Fitting a nanobody to the loops of a DUF2867 protein

One tyrosine, set in a proline-rich loop, touches two tyrosines of our starting nanobody at once. It belongs to the target, a DUF2867 domain-containing protein from a Bacillota bacterium. All structures and outcomes here are a model's predictions, and none comes from an experiment.

Target sequence: MPKCEMWKEFIIDAERAWLRVFDSGKRSPFLSPDGAPLLRLPMRWQRRRCIYNYFRRWWGPTLAGNMLRNLPIFDRGGCLYVAAYDVPPISLNVSQVTLLEDNNERILLRAVLTGGYDEPLVINYVVKKHPLTKHYMIVARSDYEDFRYHGKRIEE

Starting nanobody: QVQLQESGGGLVQAGGSLRLSCAASGGTRSLRVMAWFRQAPGKAREFAAGINLRSGSTDYEDSVKGRFTISRDNAKNTMYLQMNSLKPEDTAVYYCAAKYYAYGGNFSYERGYNYWGKGTQVTVSS

Here is the predicted structure of the unmutated complex.
Amino acid sequence: MPKCEMWKEFIIDAERAWLRVFDSGKRSPFLSPDGAPLLRLPMRWQRRRCIYNYFRRWWGPTLAGNMLRNLPIFDRGGCLYVAAYDVPPISLNVSQVTLLEDNNERILLRAVLTGGYDEPLVINYVVKKHPLTKHYMIVARSDYEDFRYHGKRIEE
Amino acid sequence: QVQLQESGGGLVQAGGSLRLSCAASGGTRSLRVMAWFRQAPGKAREFAAGINLRSGSTDYEDSVKGRFTISRDNAKNTMYLQMNSLKPEDTAVYYCAAKYYAYGGNFSYERGYNYWGKGTQVTVSS
Repeated sequence: MPKCEMWKEFIIDAERAWLRVFDSGKRSPFLSPDGAPLLRLPMRWQRRRCIYNYFRRWWGPTLAGNMLRNLPIFDRGGCLYVAAYDVPPISLNVSQVTLLEDNNERILLRAVLTGGYDEPLVINYVVKKHPLTKHYMIVARSDYEDFRYHGKRIEE
Repeated sequence: QVQLQESGGGLVQAGGSLRLSCAASGGTRSLRVMAWFRQAPGKAREFAAGINLRSGSTDYEDSVKGRFTISRDNAKNTMYLQMNSLKPEDTAVYYCAAKYYAYGGNFSYERGYNYWGKGTQVTVSS
């Protein structure tokens, strides 16, 4: 497989991971405090650590942690639920991936994402290879406005 | 990172009016709801008014209905709270808050808000 096709598949999967968890819940009789349906997460994601580990397939520790924190998860009766909120638009259509840099210290990718907003988004990714497992990890992503990846403020 | 800055607080006599502003800056494109909460001395912070930034739908706490009006100017990324017929009970620090998620017309769940301003003091004298 050409390197550009491999990176395109990697980015597609990485960018869809948050929504795959968000959309995975099943109907329950419970509501969030603001009245949204709570959808019970499947057994494989009944622990926050398991969701985090799923994101870690593509994302570094900081970004995977942000993604978990940004999911609207509620703990009720010992089970995890996701609230069926209306979320901001998400650009999930990956039309181009360009390898800008590939060296011993990092891989730099640029992708064009569409489908959430009228304008295409140009996203830069910094990717590193884990020295032991050899898997690739996105450790930085441009577009801090994306609600899935935005970090918590240092101040509460 | 979103930043919220309140202004327009101050001292006013009972029966008077004030207009609060909250300017939002930084990654604001995805924000869906903005709201005002208030905290009187020694009391828990409570919801006052909220607005859906896309639809314009509003929600008010019963104690301020008919006296307070929330509005928005999306071009300026600014939310306003017009407060009329002020009472001493309205004395509080007023906080601007914003969040990414919405459901229905209930904006009062405080823990659902992602970003908070530092607050502005409103004091209503007898």

Numbering runs sequentially along each chain, with no antibody scheme. That loop tyrosine is the target's Y85, met by Y101 and Y103 from the nanobody's CDR3. Below, edited residues are always the nanobody's, and the residues they touch are the target's. Each variant is compared with the parent sequence, the best design up to that point.

Y115N replaces a CDR3 tyrosine that rests against the target's H150 and hydrogen bonds to it. The edit is expected to reduce affinity. The model cannot place this variant confidently, perhaps because asparagine is too short to keep a contact this parent uses.

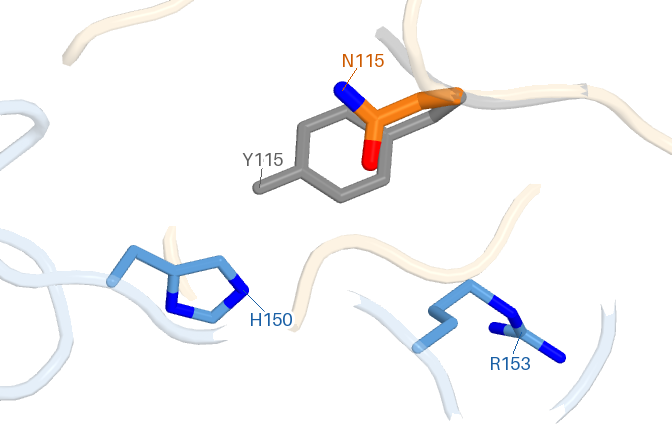
Y115N near H150 and R153, overlaid on the parent's pose, with the old side chain gray, the new one orange and target residues blue. Only one of the repeated predictions is pictured each time, with dashes for its possible hydrogen bonds; some don't hold up in repeat predictions, and the text doesn't count them.

G27R, N106M and Y109F come together. In CDR1, G27 grazes Y144 and E145; in CDR3, N106 grazes D34 and Y109 lies against P33 and D34. A large reduction in affinity is expected. No reliable pose emerges, and the blame cannot be divided among the edits.

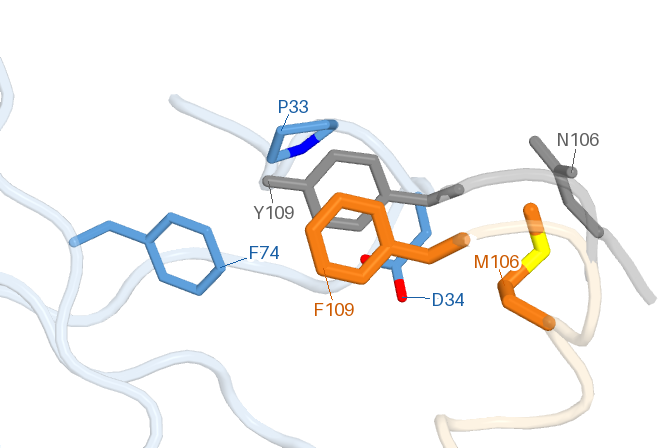
Y109F and N106M with the target's P33, D34 and F74.

Y100L changes a CDR3 tyrosine that sits against P88 and F147. This is expected to reduce affinity, and the pose becomes uncertain. Leucine is hydrophobic, but it may be a poor substitute for a flat ring against proline and phenylalanine.

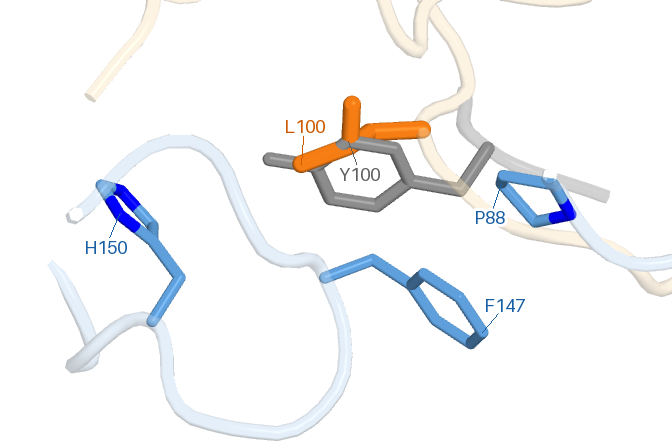
Y100L near the target's P88, F147 and H150, overlaid on the parent's pose.

Another variant combines R32K, Y100R and Y109W. R32, in CDR1, hydrogen bonds to the backbone of V87, while Y100 covers P88 and F147 and Y109 covers P33 and D34. Affinity is expected to fall. With three contacts altered and no dependable pose, the cause stays open.

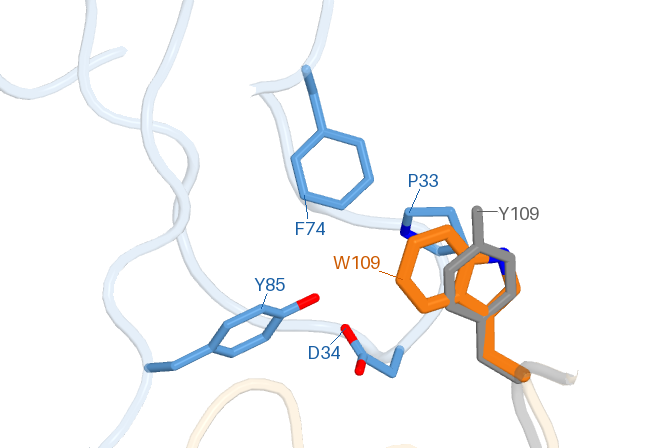
Y109W near the target's P33, D34, F74 and Y85, overlaid on the parent's pose.

Y101F removes the hydroxyl from a tyrosine that hydrogen bonds to the backbone of N70 and nestles among P72, Y85, V87, P88 and F147. The edit is expected to enhance affinity. Phenylalanine gives up the hydrogen bond, keeps the other contacts and adds W18. This largely hydrophobic pocket probably suits a plain ring better than one with a polar tip. Y101F joins the parent sequence.

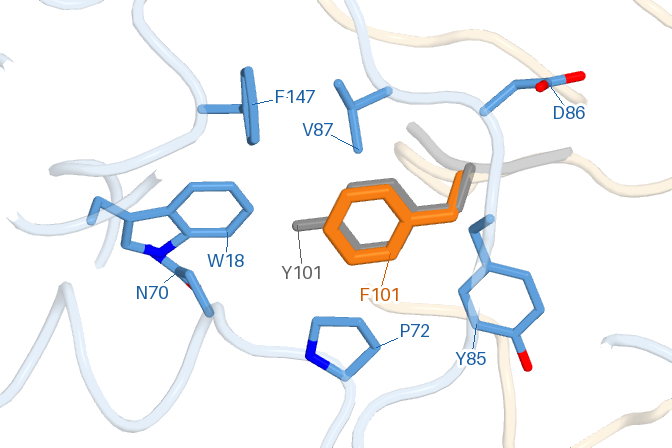
Y101F among the target's W18, N70, P72, Y85, V87 and F147.

L31I, K99R and A102S arrive as a set. L31, in CDR1, has no lasting target contact; in CDR3, K99 brushes D34 and A102 forms a backbone-to-backbone hydrogen bond with D86. Together they are expected to enhance affinity. R99 now makes a salt bridge with D34, S102 keeps the backbone bond, and I31 still has no steady partner. The salt bridge is a plausible reason, though no edit is tested alone. All three are carried forward.

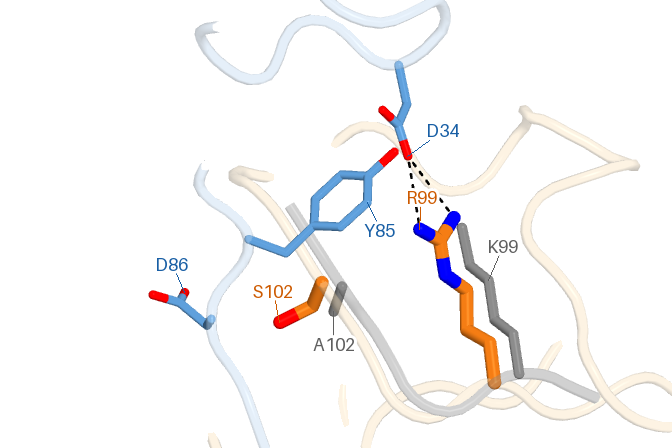
A102S and K99R with the target's D34, Y85 and D86.

S102G strips the side chain from the residue bonded to D86's backbone. Reduced affinity is expected. The bond survives, so the contacts do not explain the drop; glycine may simply leave the loop too flexible.

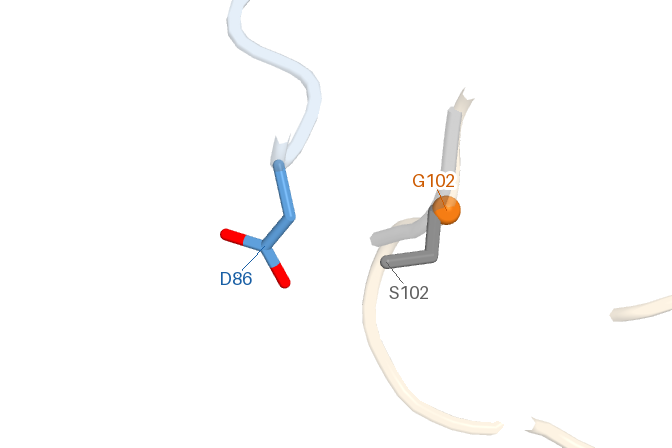
S102G beside the target's D86.

Y100V edits a tyrosine that, in the current parent, touches P88, F147 and H150 and hydrogen bonds to H150. It is expected to reduce affinity sharply, and the model finds no convincing pose. Valine, like leucine, lacks both the ring and the hydroxyl that seem to serve this spot.

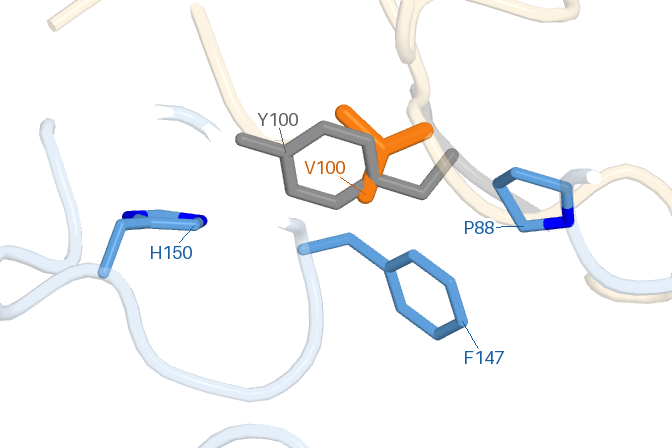
Y100V near the target's P88, F147 and H150, overlaid on the parent's pose.

S30G, S102P and Y103H span two loops. S30, in CDR1, touches P88 and F147, S102 bonds to D86, and Y103 lies across G35, A36, P37 and Y85. The combination is expected to reduce affinity. The nanobody shifts to another pose, with G30 grazing D34, P102 on Y85 and H103 on N70. Proline has no backbone NH to donate, which could disrupt the D86 pairing, but the other edits may matter as much.

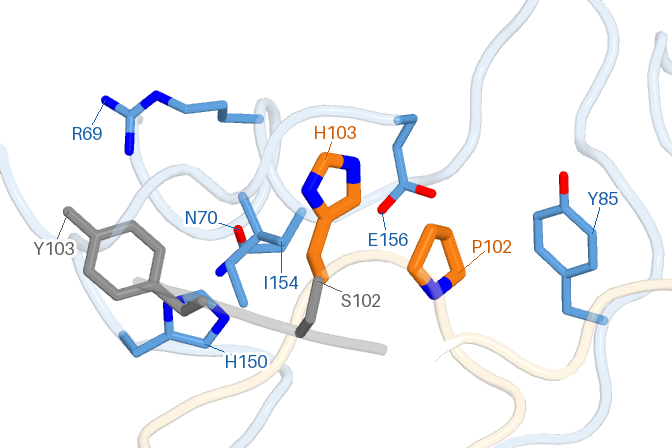
Y103H and S102P with target residues including N70 and Y85, the parent overlaid on the new pose.

F101I, Y103S and Y109L replace three rings: the one in the W18 pocket, the one across G35 to P37 and Y85, and the one on P33 and D34. Affinity is expected to drop steeply. No pose is trustworthy, possibly because so much flat packing surface goes at once.

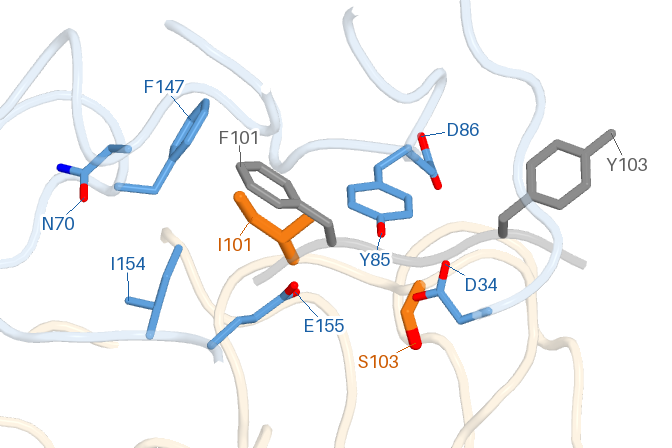
F101I and Y103S with target residues including D34, N70, Y85 and F147.

In the variant G27N, Y109R and Y115V, the old residues respectively brush E145, rest on P33 and D34, and hydrogen bond to H150. This is expected to reduce affinity. The pose changes, and R109 contacts E145, bonds to its backbone and forms a salt bridge with D143, while N27 and V115 hold no steady contact. The new charge pair apparently does not repay the loss of the original arrangement.

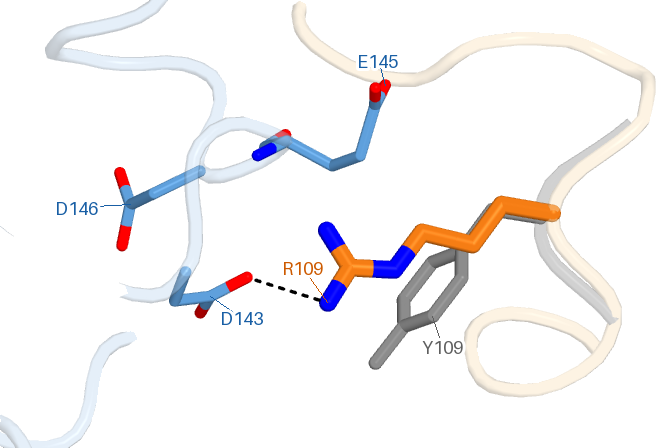
Y109R with the target's D143, E145 and D146, the parent overlaid on the new pose.

Y100R, this time alone, replaces the tyrosine on P88, F147 and H150. A large reduction in affinity is expected, with no credible pose. Arginine has reach and can hydrogen bond, but a flexible, charged chain is probably a poor match for these rings.

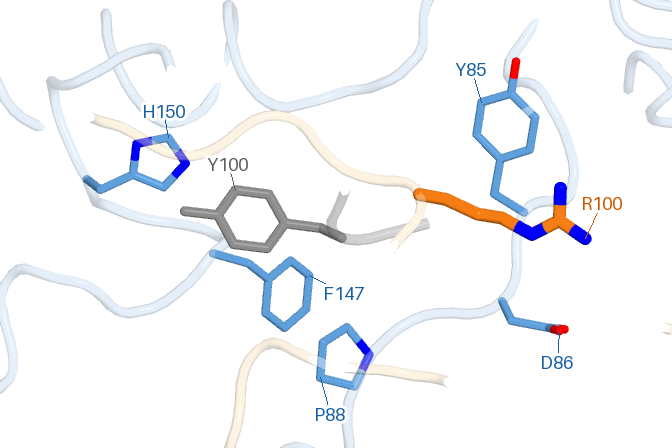
Y100R with the target's Y85, D86, P88, F147 and H150.

R32M changes a CDR1 arginine that by now only leans on P88. It is expected to enhance affinity greatly. Methionine lies along D86, V87 and P88, likely because an uncharged, flexible chain fits this partly hydrophobic stretch. Elsewhere, the nanobody's N106 gains a hydrogen bond to the backbone of D34, and its Y100 loses contact with P88. R32M enters the parent sequence.

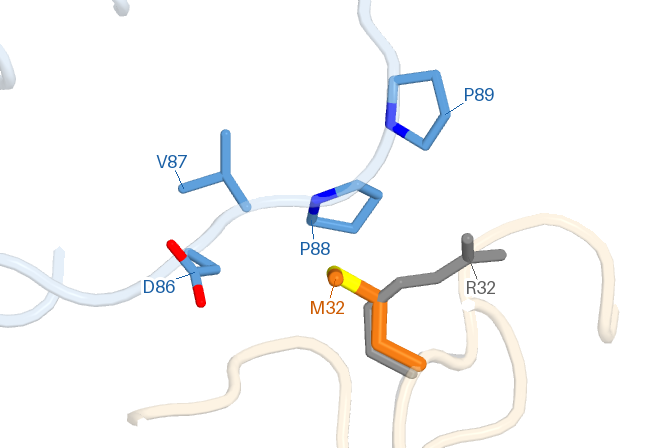
R32M along the target's D86, V87, P88 and P89.

R29E, Y100L and F101H are made together. R29, in CDR1, touches Y117 and E145 and forms a salt bridge with D143; Y100 meets F147 and H150; F101 fills the pocket. Affinity is expected to be far lower, and the model settles on no pose. An acid facing acids, a lost ring and a more polar pocket residue could each contribute.

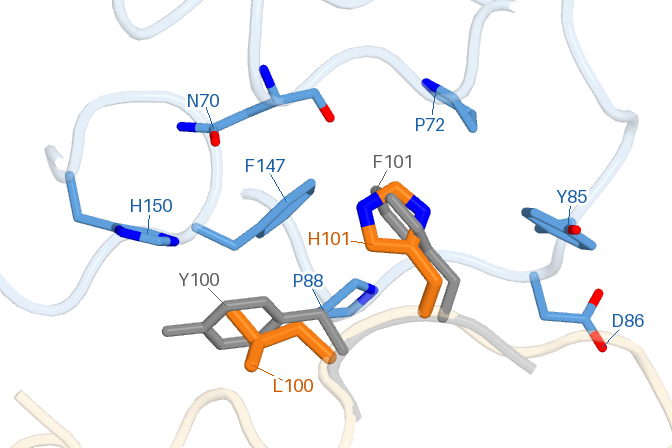
F101H and Y100L near the target's P72, Y85, P88, F147 and H150, overlaid on the parent's pose.

Y115W enlarges a residue that now only skims H150. Expected affinity is essentially unchanged, and the edit is not kept. Tryptophan reaches both H150 and K152, but extra contact at this apparent edge of the site seems to add little.

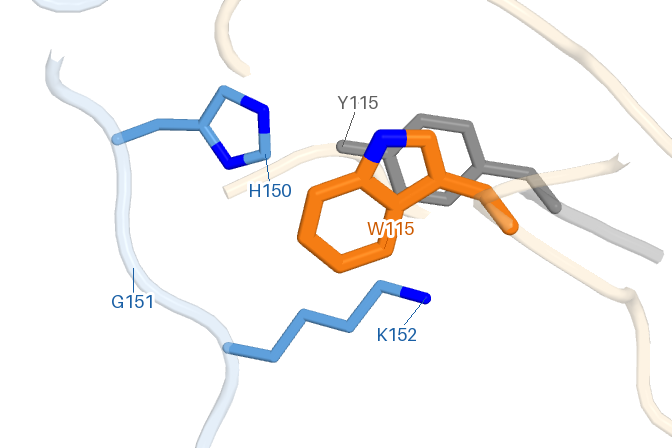
Y115W beside the target's H150, G151 and K152.

F101E puts a glutamate in place of the ring surrounded by W18, P72, Y85, V87, P88 and F147. The edit is expected to reduce affinity severely. There is no confident placement, consistent with the cost of burying a charge among hydrophobic side chains.

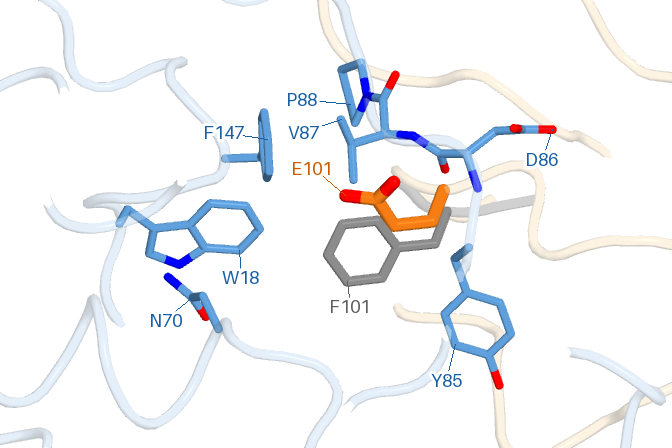
F101E near the target's W18, Y85, V87, P88 and F147, overlaid on the parent's pose.

G27K, R99H and Y115F alter residues that respectively graze E145, form the D34 salt bridge and skim H150. A large reduction in affinity is expected. K27 rests on E145, H99 and F115 have no steady contacts, and the nanobody's Y100 loses its hydrogen bond to H150. Losing that bond and the salt bridge may explain the result, though the edits are not separated.

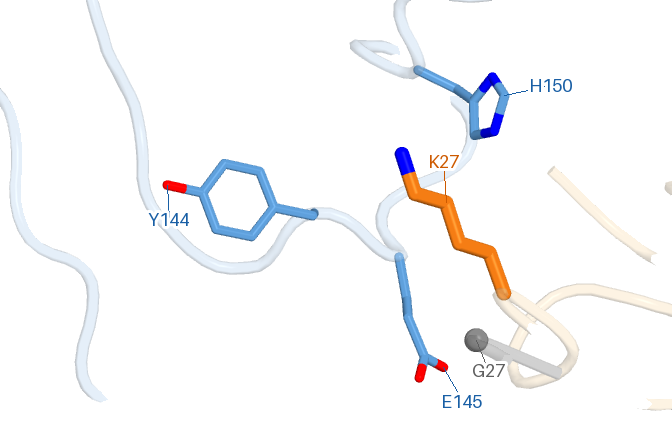
G27K with the target's Y144, E145 and H150.

The best design overall carries L31I, R32M, K99R, Y101F and A102S. Its interface is confidently modelled, and its expected affinity is far above that of the start.

Final nanobody: QVQLQESGGGLVQAGGSLRLSCAASGGTRSIMVMAWFRQAPGKAREFAAGINLRSGSTDYEDSVKGRFTISRDNAKNTMYLQMNSLKPEDTAVYYCAARYFSYGGNFSYERGYNYWGKGTQVTVSS

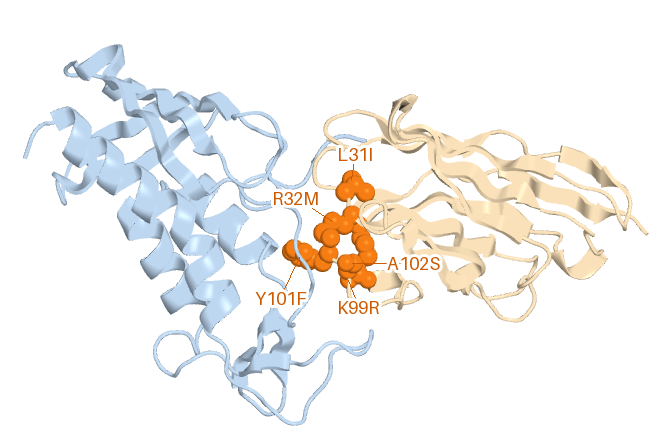
The whole final complex, with the target pale blue, the nanobody pale orange and side chains that differ from the start as orange spheres.

The predictions favor a binder built around the target's loop from Y85 to P88. The clearest preferences are phenylalanine at nanobody position 101 for the hydrophobic pocket, tyrosine at 100 against F147 and H150, and methionine at 32 along D86 to P88. Position 102 pairs with D86 through its backbone and does better as serine than as glycine.

Around that core, the favored design has R99 paired with the target's D34, R29 paired with D143, and Y103 and Y109 covering the loop from P33 to P37, although these positions are only edited in combinations. Position 115 tolerates tryptophan, whereas asparagine is unfavorable in the starting design. The predictions argue against a charge at 101, an aliphatic or charged replacement at 100, and removing several interface rings at once.